Biochemist: The target is a bacterial 2Fe-2S ferredoxin-type domain-containing protein.

Target sequence: MKLNVVDRDGQTHELEVPAQGSLMEALRDPDYGLAAACGGMCSCATCHVYVAPEWIDRVPDRQSDEHELLTELEFAQKHSRLSCQIPLGAHLDGLQLTLAPEE

Starting antibody Fv: VH: QVELVQSGAEVKKPGESLKISCKGSGYTPPAYYDGWVRQAPGKGLEWMGEIDPNNGDTEYSPSFQGQVTISADKSISTAYLQWSSLKASDTAMYYCARANVIDDYYEYWGQGTLVTVSS VL: DIALTQPASVSGSPGQSITISCTGTSSDITERLLISWYQQHPGKAPKLMIYENSKRASGVSNRFSGSKSGNTASLTISGLQAEDEADYYCSSYVHILRIMVFGGGTKLTVL

Structure prediction before any mutation:
Amino acid sequence: MKLNVVDRDGQTHELEVPAQGSLMEALRDPDYGLAAACGGMCSCATCHVYVAPEWIDRVPDRQSDEHELLTELEFAQKHSRLSCQIPLGAHLDGLQLTLAPEE
Amino acid sequence: QVELVQSGAEVKKPGESLKISCKGSGYTPPAYYDGWVRQAPGKGLEWMGEIDPNNGDTEYSPSFQGQVTISADKSISTAYLQWSSLKASDTAMYYCARANVIDDYYEYWGQGTLVTVSS
Amino acid sequence: DIALTQPASVSGSPGQSITISCTGTSSDITERLLISWYQQHPGKAPKLMIYENSKRASGVSNRFSGSKSGNTASLTISGLQAEDEADYYCSSYVHILRIMVFGGGTKLTVL
């Protein structure tokens, strides 16, 4: 499946990742994630992401633990998610997201 | 515990300008929106728009785009709703409301500001 | 065009249960929305009752419950009391349009 990711420098990456596991796992994977595209290791800060408005209603709803964590973040936005809470699948092919600033 | 206190009732004539305020006190989350909701006499709630006071990001309902200005001053926890030229059809109750930025609902509401515009 | 449609009025007797519906006009979008419910007594500000389809706001009686099936959300008030007489609004934020939408409102009368 394809992921369209805007990194913290504003650069767009199109990634080809397996349609399984979590979004966080796909972003961090050295073989096909951002580390593969950027030639370096992505930090754990890939967990807080902004899901594009066209996609936010297609990902699972936030559970209460995720909501509690997000409400404490200074850089939270209306479309903030924790990428560890988004399971990937074919229904999310072409998913658009932006990495949030580090807290 | 957030408390939103709005400025007092206004009686104006058509063509006059007006700026009403909504001041928050108590707990302030790191990221929030202040919204404005209109209610004409005997009518329902109409969303006008909202602002993020941290960065000034503002969204307007298409029905109110270009009709009003929403602004904020984070240093005094205050949001504003402003008209450059009032019309008689602007007669309504105006509520401010606050939500955490990730919430799709307003948890806290001001008491309302009644605006009356008549010749 | 996204709208939330409510009945203009509903009525019930003390002790009964009543349900207020809220139906979205664009099933693809509205089926996925998170619906909130507000209570408004005459001359008072709206008060959040239910958020995220079924969660009660702090201090709200368990007589108030929310549910959603497809593009229709429901507010149910059990053990109806005179103080429940008010206007009720459903609402949601539509991310793709960047707008908050309110339903037209429902006047609940307790007879």

All structures and outcomes here are computed, with binding judged by a predicted score rather than by experiment.

With each chain numbered sequentially, what do VH N100->V and V101->Y do in CDR-H3?

Structural biologist: That variant is inferior to the start by the score. VH V100 loses the asparagine's packing on target T71, and VH Y101 rests on T71 instead of the valine's partners, target A76 and Q77. New contacts elsewhere, including a hydrogen bond from VH Y33 to target Q77, apparently don't compensate.

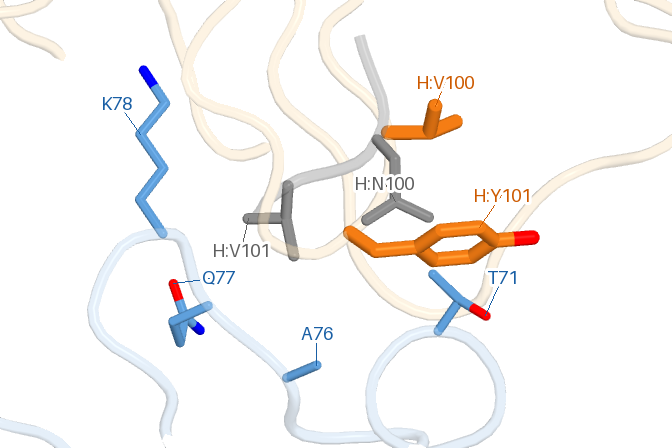
VH N100->V and V101->Y near target T71, A76, Q77 and K78, with old side chains gray, new ones orange and target residues blue. Here and below, any dashes link polar atoms that lie close in one sampled model; the text counts only contacts that most of the models share.

Biochemist: What about VL L34->K in CDR-L1 and H95->N in CDR-L3?

Structural biologist: This pair is superior by the score and becomes the incumbent. VL L34 only grazes target D61, whereas lysine forms a salt bridge with it. VL N95 keeps the contact with target I56 and trades packing on P53 and K78 for hydrogen bonds to D57 and H79. Better polar pairing is a plausible cause, but neither change can be credited alone.

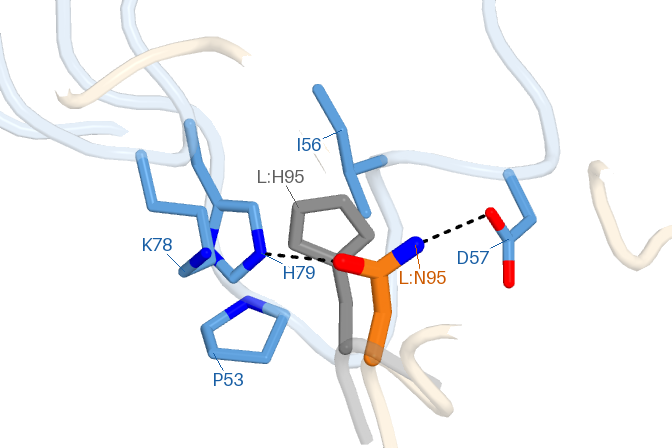
VL H95->N with target P53, I56, D57, K78 and H79.

Biochemist: On that background, how do VH N100->Q and V101->L fare?

Structural biologist: By the score they are inferior. VH Q100 still lies against target T71, but VH L101 keeps only Q77 and loses A76. VL K34 also ends up near the like-charged target R62. The longer side chains may fit this surface less well.

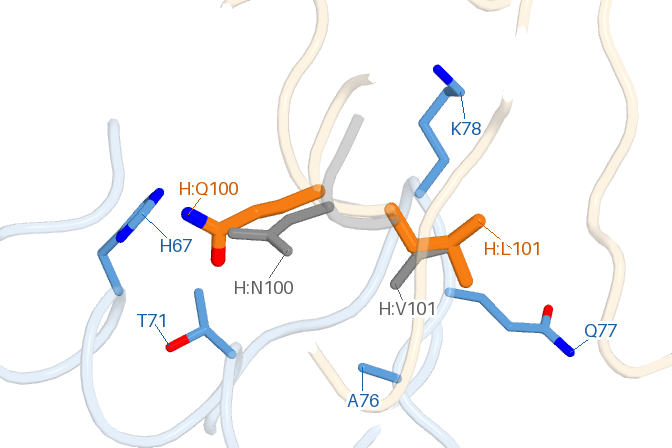
VH N100->Q and V101->L with target T71, A76 and Q77.

Biochemist: And VL Y93->H with I96->V, both in CDR-L3?

Structural biologist: The result is inferior by the score. VL Y93 packs against target K78 and VL I96 against target E54, while their smaller replacements merely brush K78 and P53, respectively. VL N95 loses its hydrogen bond to target D57 too, suggesting a more loosely seated loop.

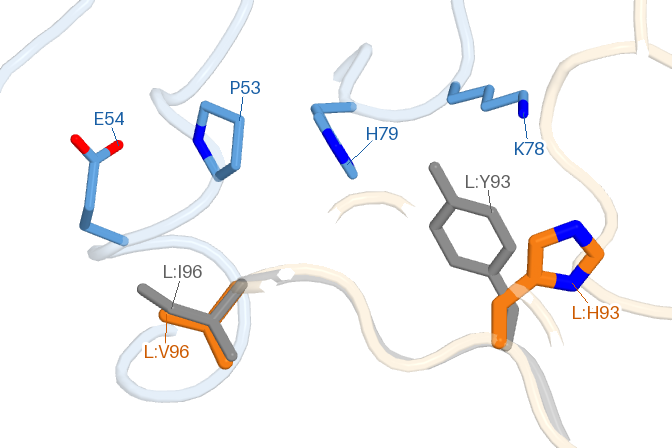
VL Y93->H and I96->V with target P53, E54, K78 and H79.

Biochemist: What comes of VH P30->K in CDR-H1 and VL R98->G in CDR-L3?

Structural biologist: The score is about level, so the incumbent stays. Packing at VH 30 moves from target E72 to E74, and VL G98 gives up a faint contact with target P53. Neither original side chain seems essential.

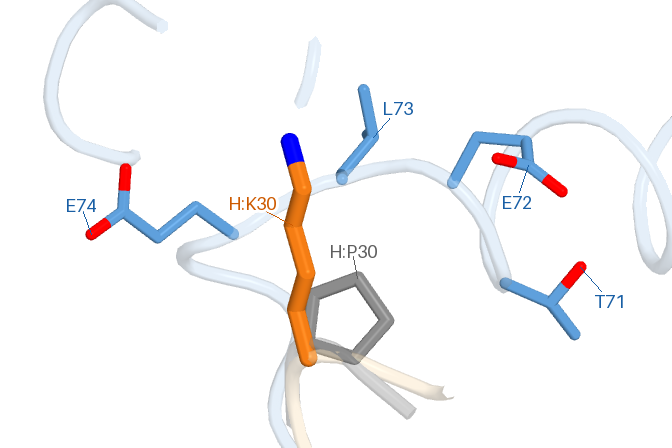
VH P30->K beside target T71, E72, L73 and E74.

Biochemist: How about VH I102->L in CDR-H3 with VL Y93->T?

Structural biologist: That combination is inferior by the score. Leucine preserves the isoleucine's backbone hydrogen bond to target R62 and its packing on R62, H67, L70 and T71. VL T93, however, hardly reaches target K78, whose salt bridge switches from VH E50 to VH D104, and VL N95 loses target I56 and D57. The contacts point toward the threonine, without clearing the leucine.

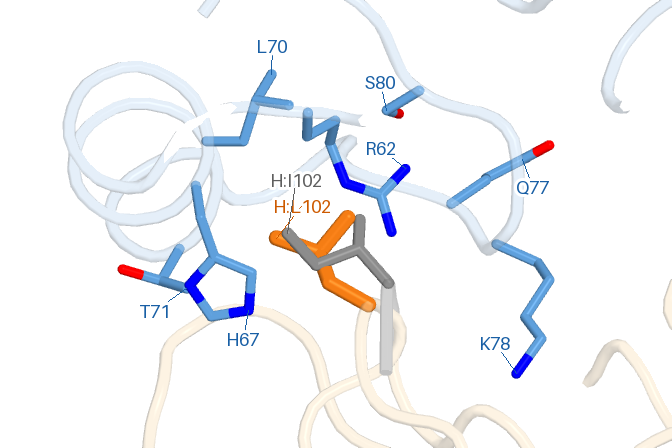
VH I102->L among target R62, H67, L70 and T71.

Biochemist: What if VH V101->Y comes with VL Y93->F?

Structural biologist: The variant is far inferior by the score. The complex is too uncertain for its contacts to be read. Tyrosine may be too bulky for the valine's place against target A76 and Q77, consistent with the earlier enlargements at VH 101, though each comes with a second change.

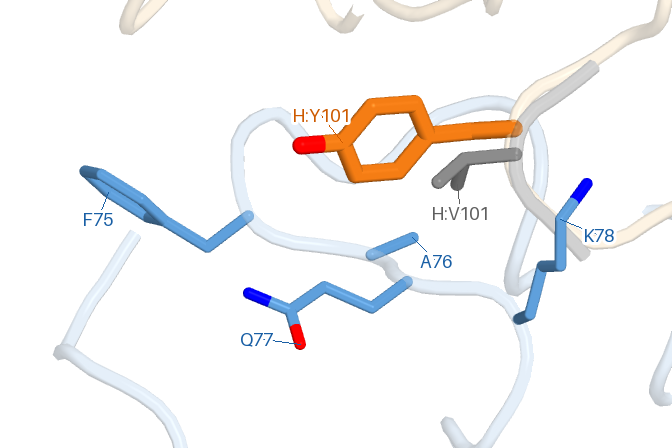
VH V101->Y with target F75, A76, Q77 and K78.

Biochemist: And VH Y33->N in CDR-H1 with D103->T in CDR-H3?

Structural biologist: They are comparable to the incumbent by the score and aren't kept. VH Y33's packing on target K78 and VH D103's hydrogen bond to target H67 both fade to glancing contacts, so those interactions appear dispensable.

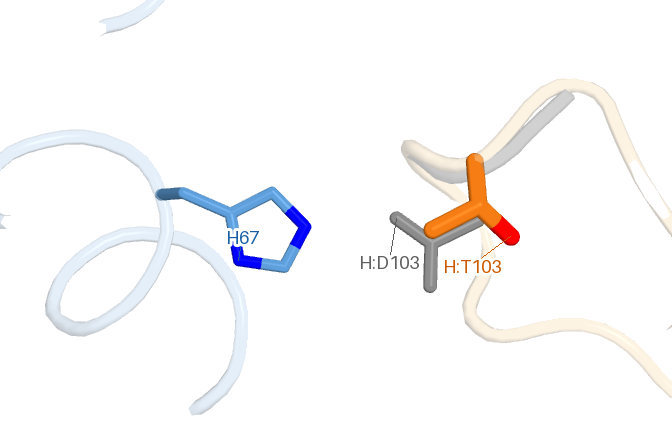
VH D103->T beside target H67.

Biochemist: What happens with VH E50->K in CDR-H2 and VH I102->Y?

Structural biologist: By the score this is far inferior, and no reliable binding arrangement emerges. The old contacts suggest two reasons. Lysine puts a positive charge where VH E50 pairs with target K78, and tyrosine may crowd the site VH I102 occupies among target R62, H67, L70 and T71.

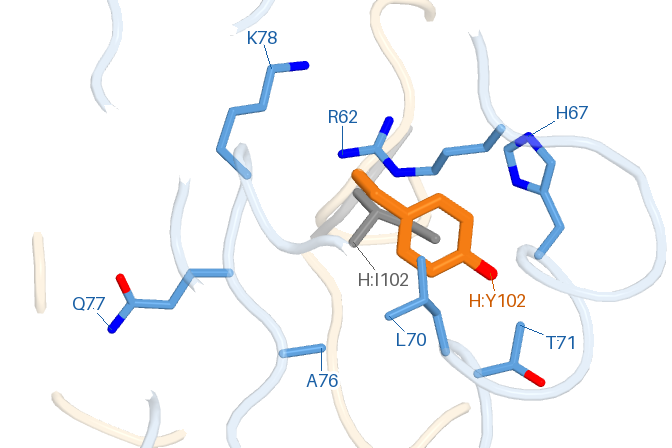
VH I102->Y with target R62, H67, L70 and T71.

Biochemist: How does VH P30->N do alongside VL Y93->H?

Structural biologist: It roughly ties by the score, leaving the incumbent in place. VH N30 loses target E72, VH N100 loses T71, and VL H93 only skims K78. New packing, including VH V101 on target K78 and VL R98 on target P53, may offset that. So histidine at VL 93 doesn't always bring a net penalty.

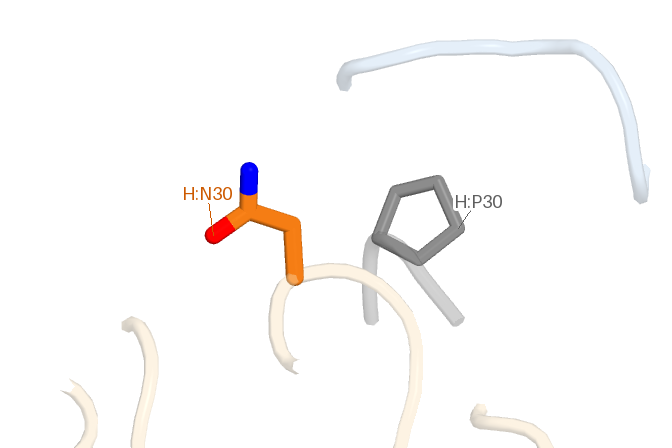
VH P30->N, with the old binder laid onto the new pose and no target residue close enough to draw.

Biochemist: What about VH I102->F and D103->N?

Structural biologist: These are inferior by the score. Phenylalanine keeps the isoleucine's packing partners but loses the backbone hydrogen bond to target R62. VH N103 no longer bonds to target H67, and VH N100 leaves target T71. Since losing the H67 bond is tolerated in another variant, I suspect the ring.

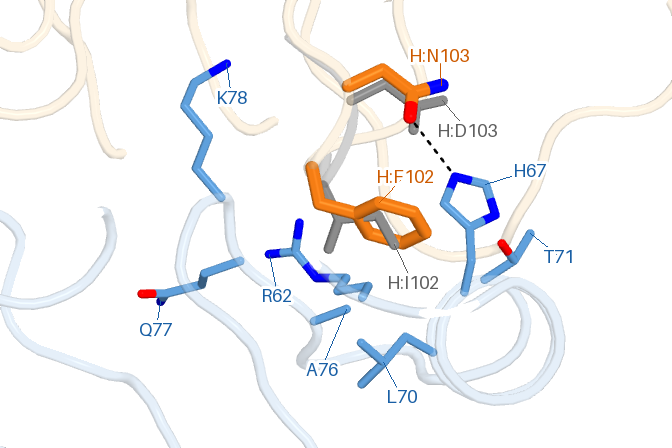
VH I102->F and D103->N with target R62, H67, L70, T71 and K78.

Biochemist: And VH Y33->W with the CDR-H3 change D104->G?

Structural biologist: The score is essentially unchanged, and neither is carried forward. Tryptophan lies against target K78 as tyrosine does, while glycine drops a marginal contact with that lysine. VH A31 also loses its packing on target A76. The larger ring brings no evident benefit.

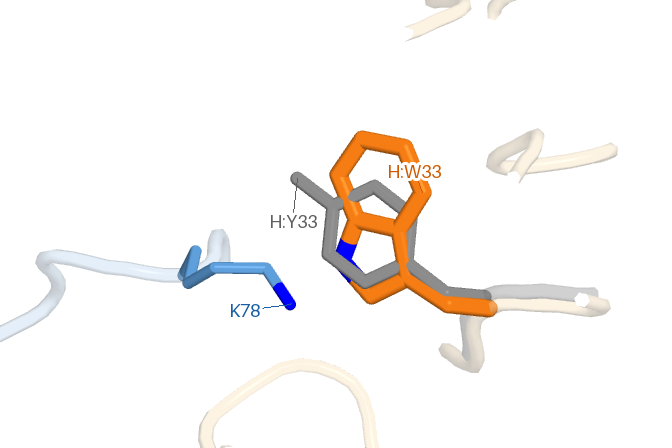
VH Y33->W beside target K78.

Biochemist: What do VH Y33->E and D103->Y give?

Structural biologist: A variant on a par with the incumbent by the score, so it isn't adopted. VH E33 forms a salt bridge with target K78. VH Y103 replaces the hydrogen bond to target H67 with packing on H67 and T71 and a backbone hydrogen bond to K78, while VH N100 bonds to the target backbone at T71. The contacts don't explain why these additions yield no gain.

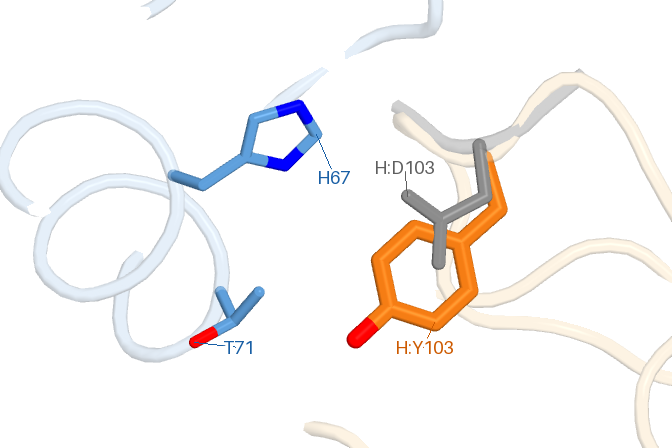
VH D103->Y with target H67 and T71.

Biochemist: How do VH E50->I and VL Y93->F compare?

Structural biologist: They come out inferior by the score. VL F93 still packs against target K78, but VH I50 cannot make the glutamate's salt bridge. VH D104 pairs with the lysine instead, which seems an inadequate substitute, although the missing tyrosine hydroxyl could also matter.

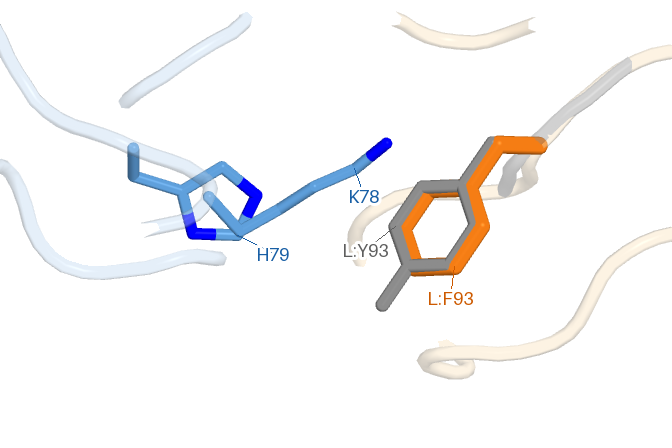
VL Y93->F with target K78 and H79.

Biochemist: What about VH Y33->V with VL K34->P?

Structural biologist: By the score it is about even, and the incumbent stands. VH V33 loses target K78, VL P34 loses the salt bridge to target D61, and VL I96 comes off target E54. That salt bridge may matter less than it appears to, or the valine may offset its loss.

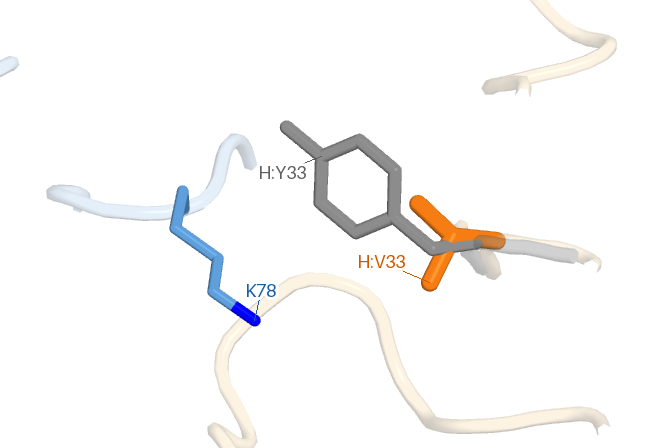
VH Y33->V with target K78.

Biochemist: And VH Y33->I with VL L33->A in CDR-L1?

Structural biologist: This variant is superior by the score and takes over as the incumbent. VH I33 gives up the tyrosine's packing on target K78, and VL 33 has no stable contact with the target before or after. The contacts leave this gain unexplained.

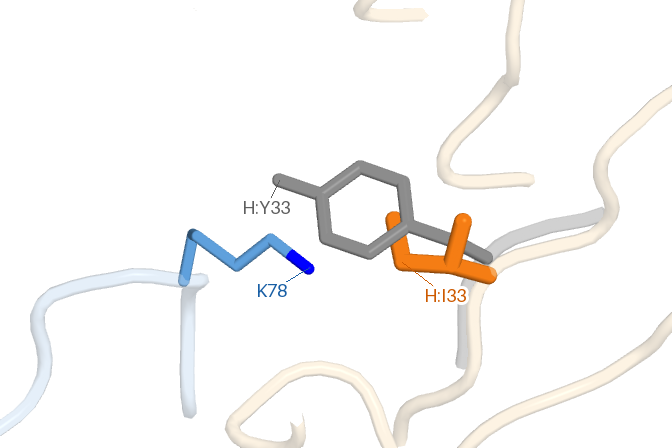
VH Y33->I with target K78.

Biochemist: From there, what do VH P29->A in CDR-H1 and A99->G in CDR-H3 do?

Structural biologist: They are superior by the score, and both are kept. Neither original residue holds a contact with the target; afterward, VH A29 just grazes target T71 and VH G99 stays clear. Elsewhere, VL R32 gains a salt bridge to target D61 and a hydrogen bond to the backbone of V59, while VH A31 loses target A76. Both changes allow more backbone freedom, which might let the loops settle differently.

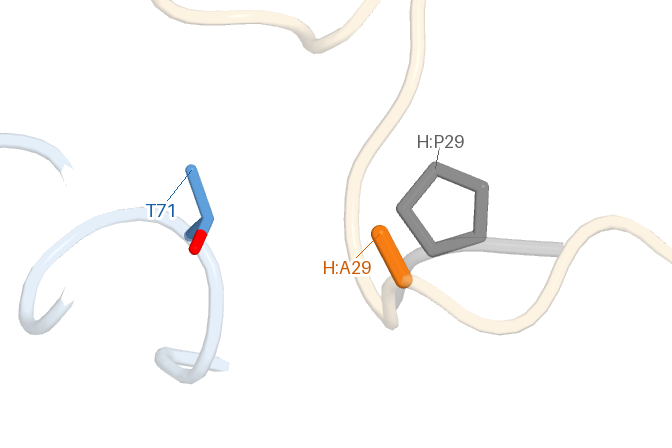
VH P29->A near target T71.

Biochemist: Which design is best overall?

Structural biologist: That one, carrying VH P29->A, Y33->I and A99->G with VL L33->A, L34->K and H95->N. It is far superior to the start by the score, and its interface is predicted with confidence.

Final sequence: VH: QVELVQSGAEVKKPGESLKISCKGSGYTAPAYIDGWVRQAPGKGLEWMGEIDPNNGDTEYSPSFQGQVTISADKSISTAYLQWSSLKASDTAMYYCARGNVIDDYYEYWGQGTLVTVSS VL: DIALTQPASVSGSPGQSITISCTGTSSDITERAKISWYQQHPGKAPKLMIYENSKRASGVSNRFSGSKSGNTASLTISGLQAEDEADYYCSSYVNILRIMVFGGGTKLTVL

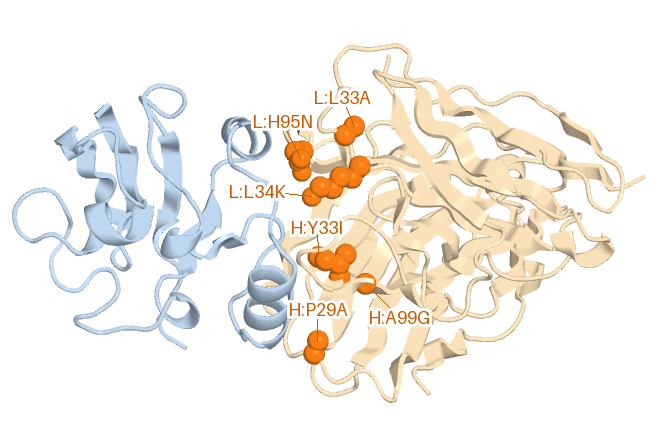
The whole final complex, with the target pale blue, the binder pale orange and side chains that differ from the start as orange spheres.

Biochemist: So what does this target want from a binder?

Structural biologist: The predictions favor compact, branched hydrophobic residues in CDR-H3: VH V101 against target A76 and Q77, and VH I102 among target R62, H67, L70 and T71, with its backbone hydrogen bond intact. Beside them, VH N100 rests on target T71. For target K78, they favor an acid at VH 50, with tyrosine at VL 93 packing alongside.

Around target D57 and D61, they favor polar and basic partners: VL N95 bonding to D57, and VL R32 and K34 pairing with D61, although that lysine appears replaceable. They also favor alanine at VH 29 with glycine at VH 99, and isoleucine at VH 33 with alanine at VL 33, despite little direct contact. VH 30, 33 and 103 accept varied side chains, and extra contacts there need not improve predicted binding.

The things to avoid appear to be larger residues at VH 101, aromatic rings at VH 102 and loss of the negative charge at VH 50. Because the changes all come in pairs, each preference at a single position remains an inference.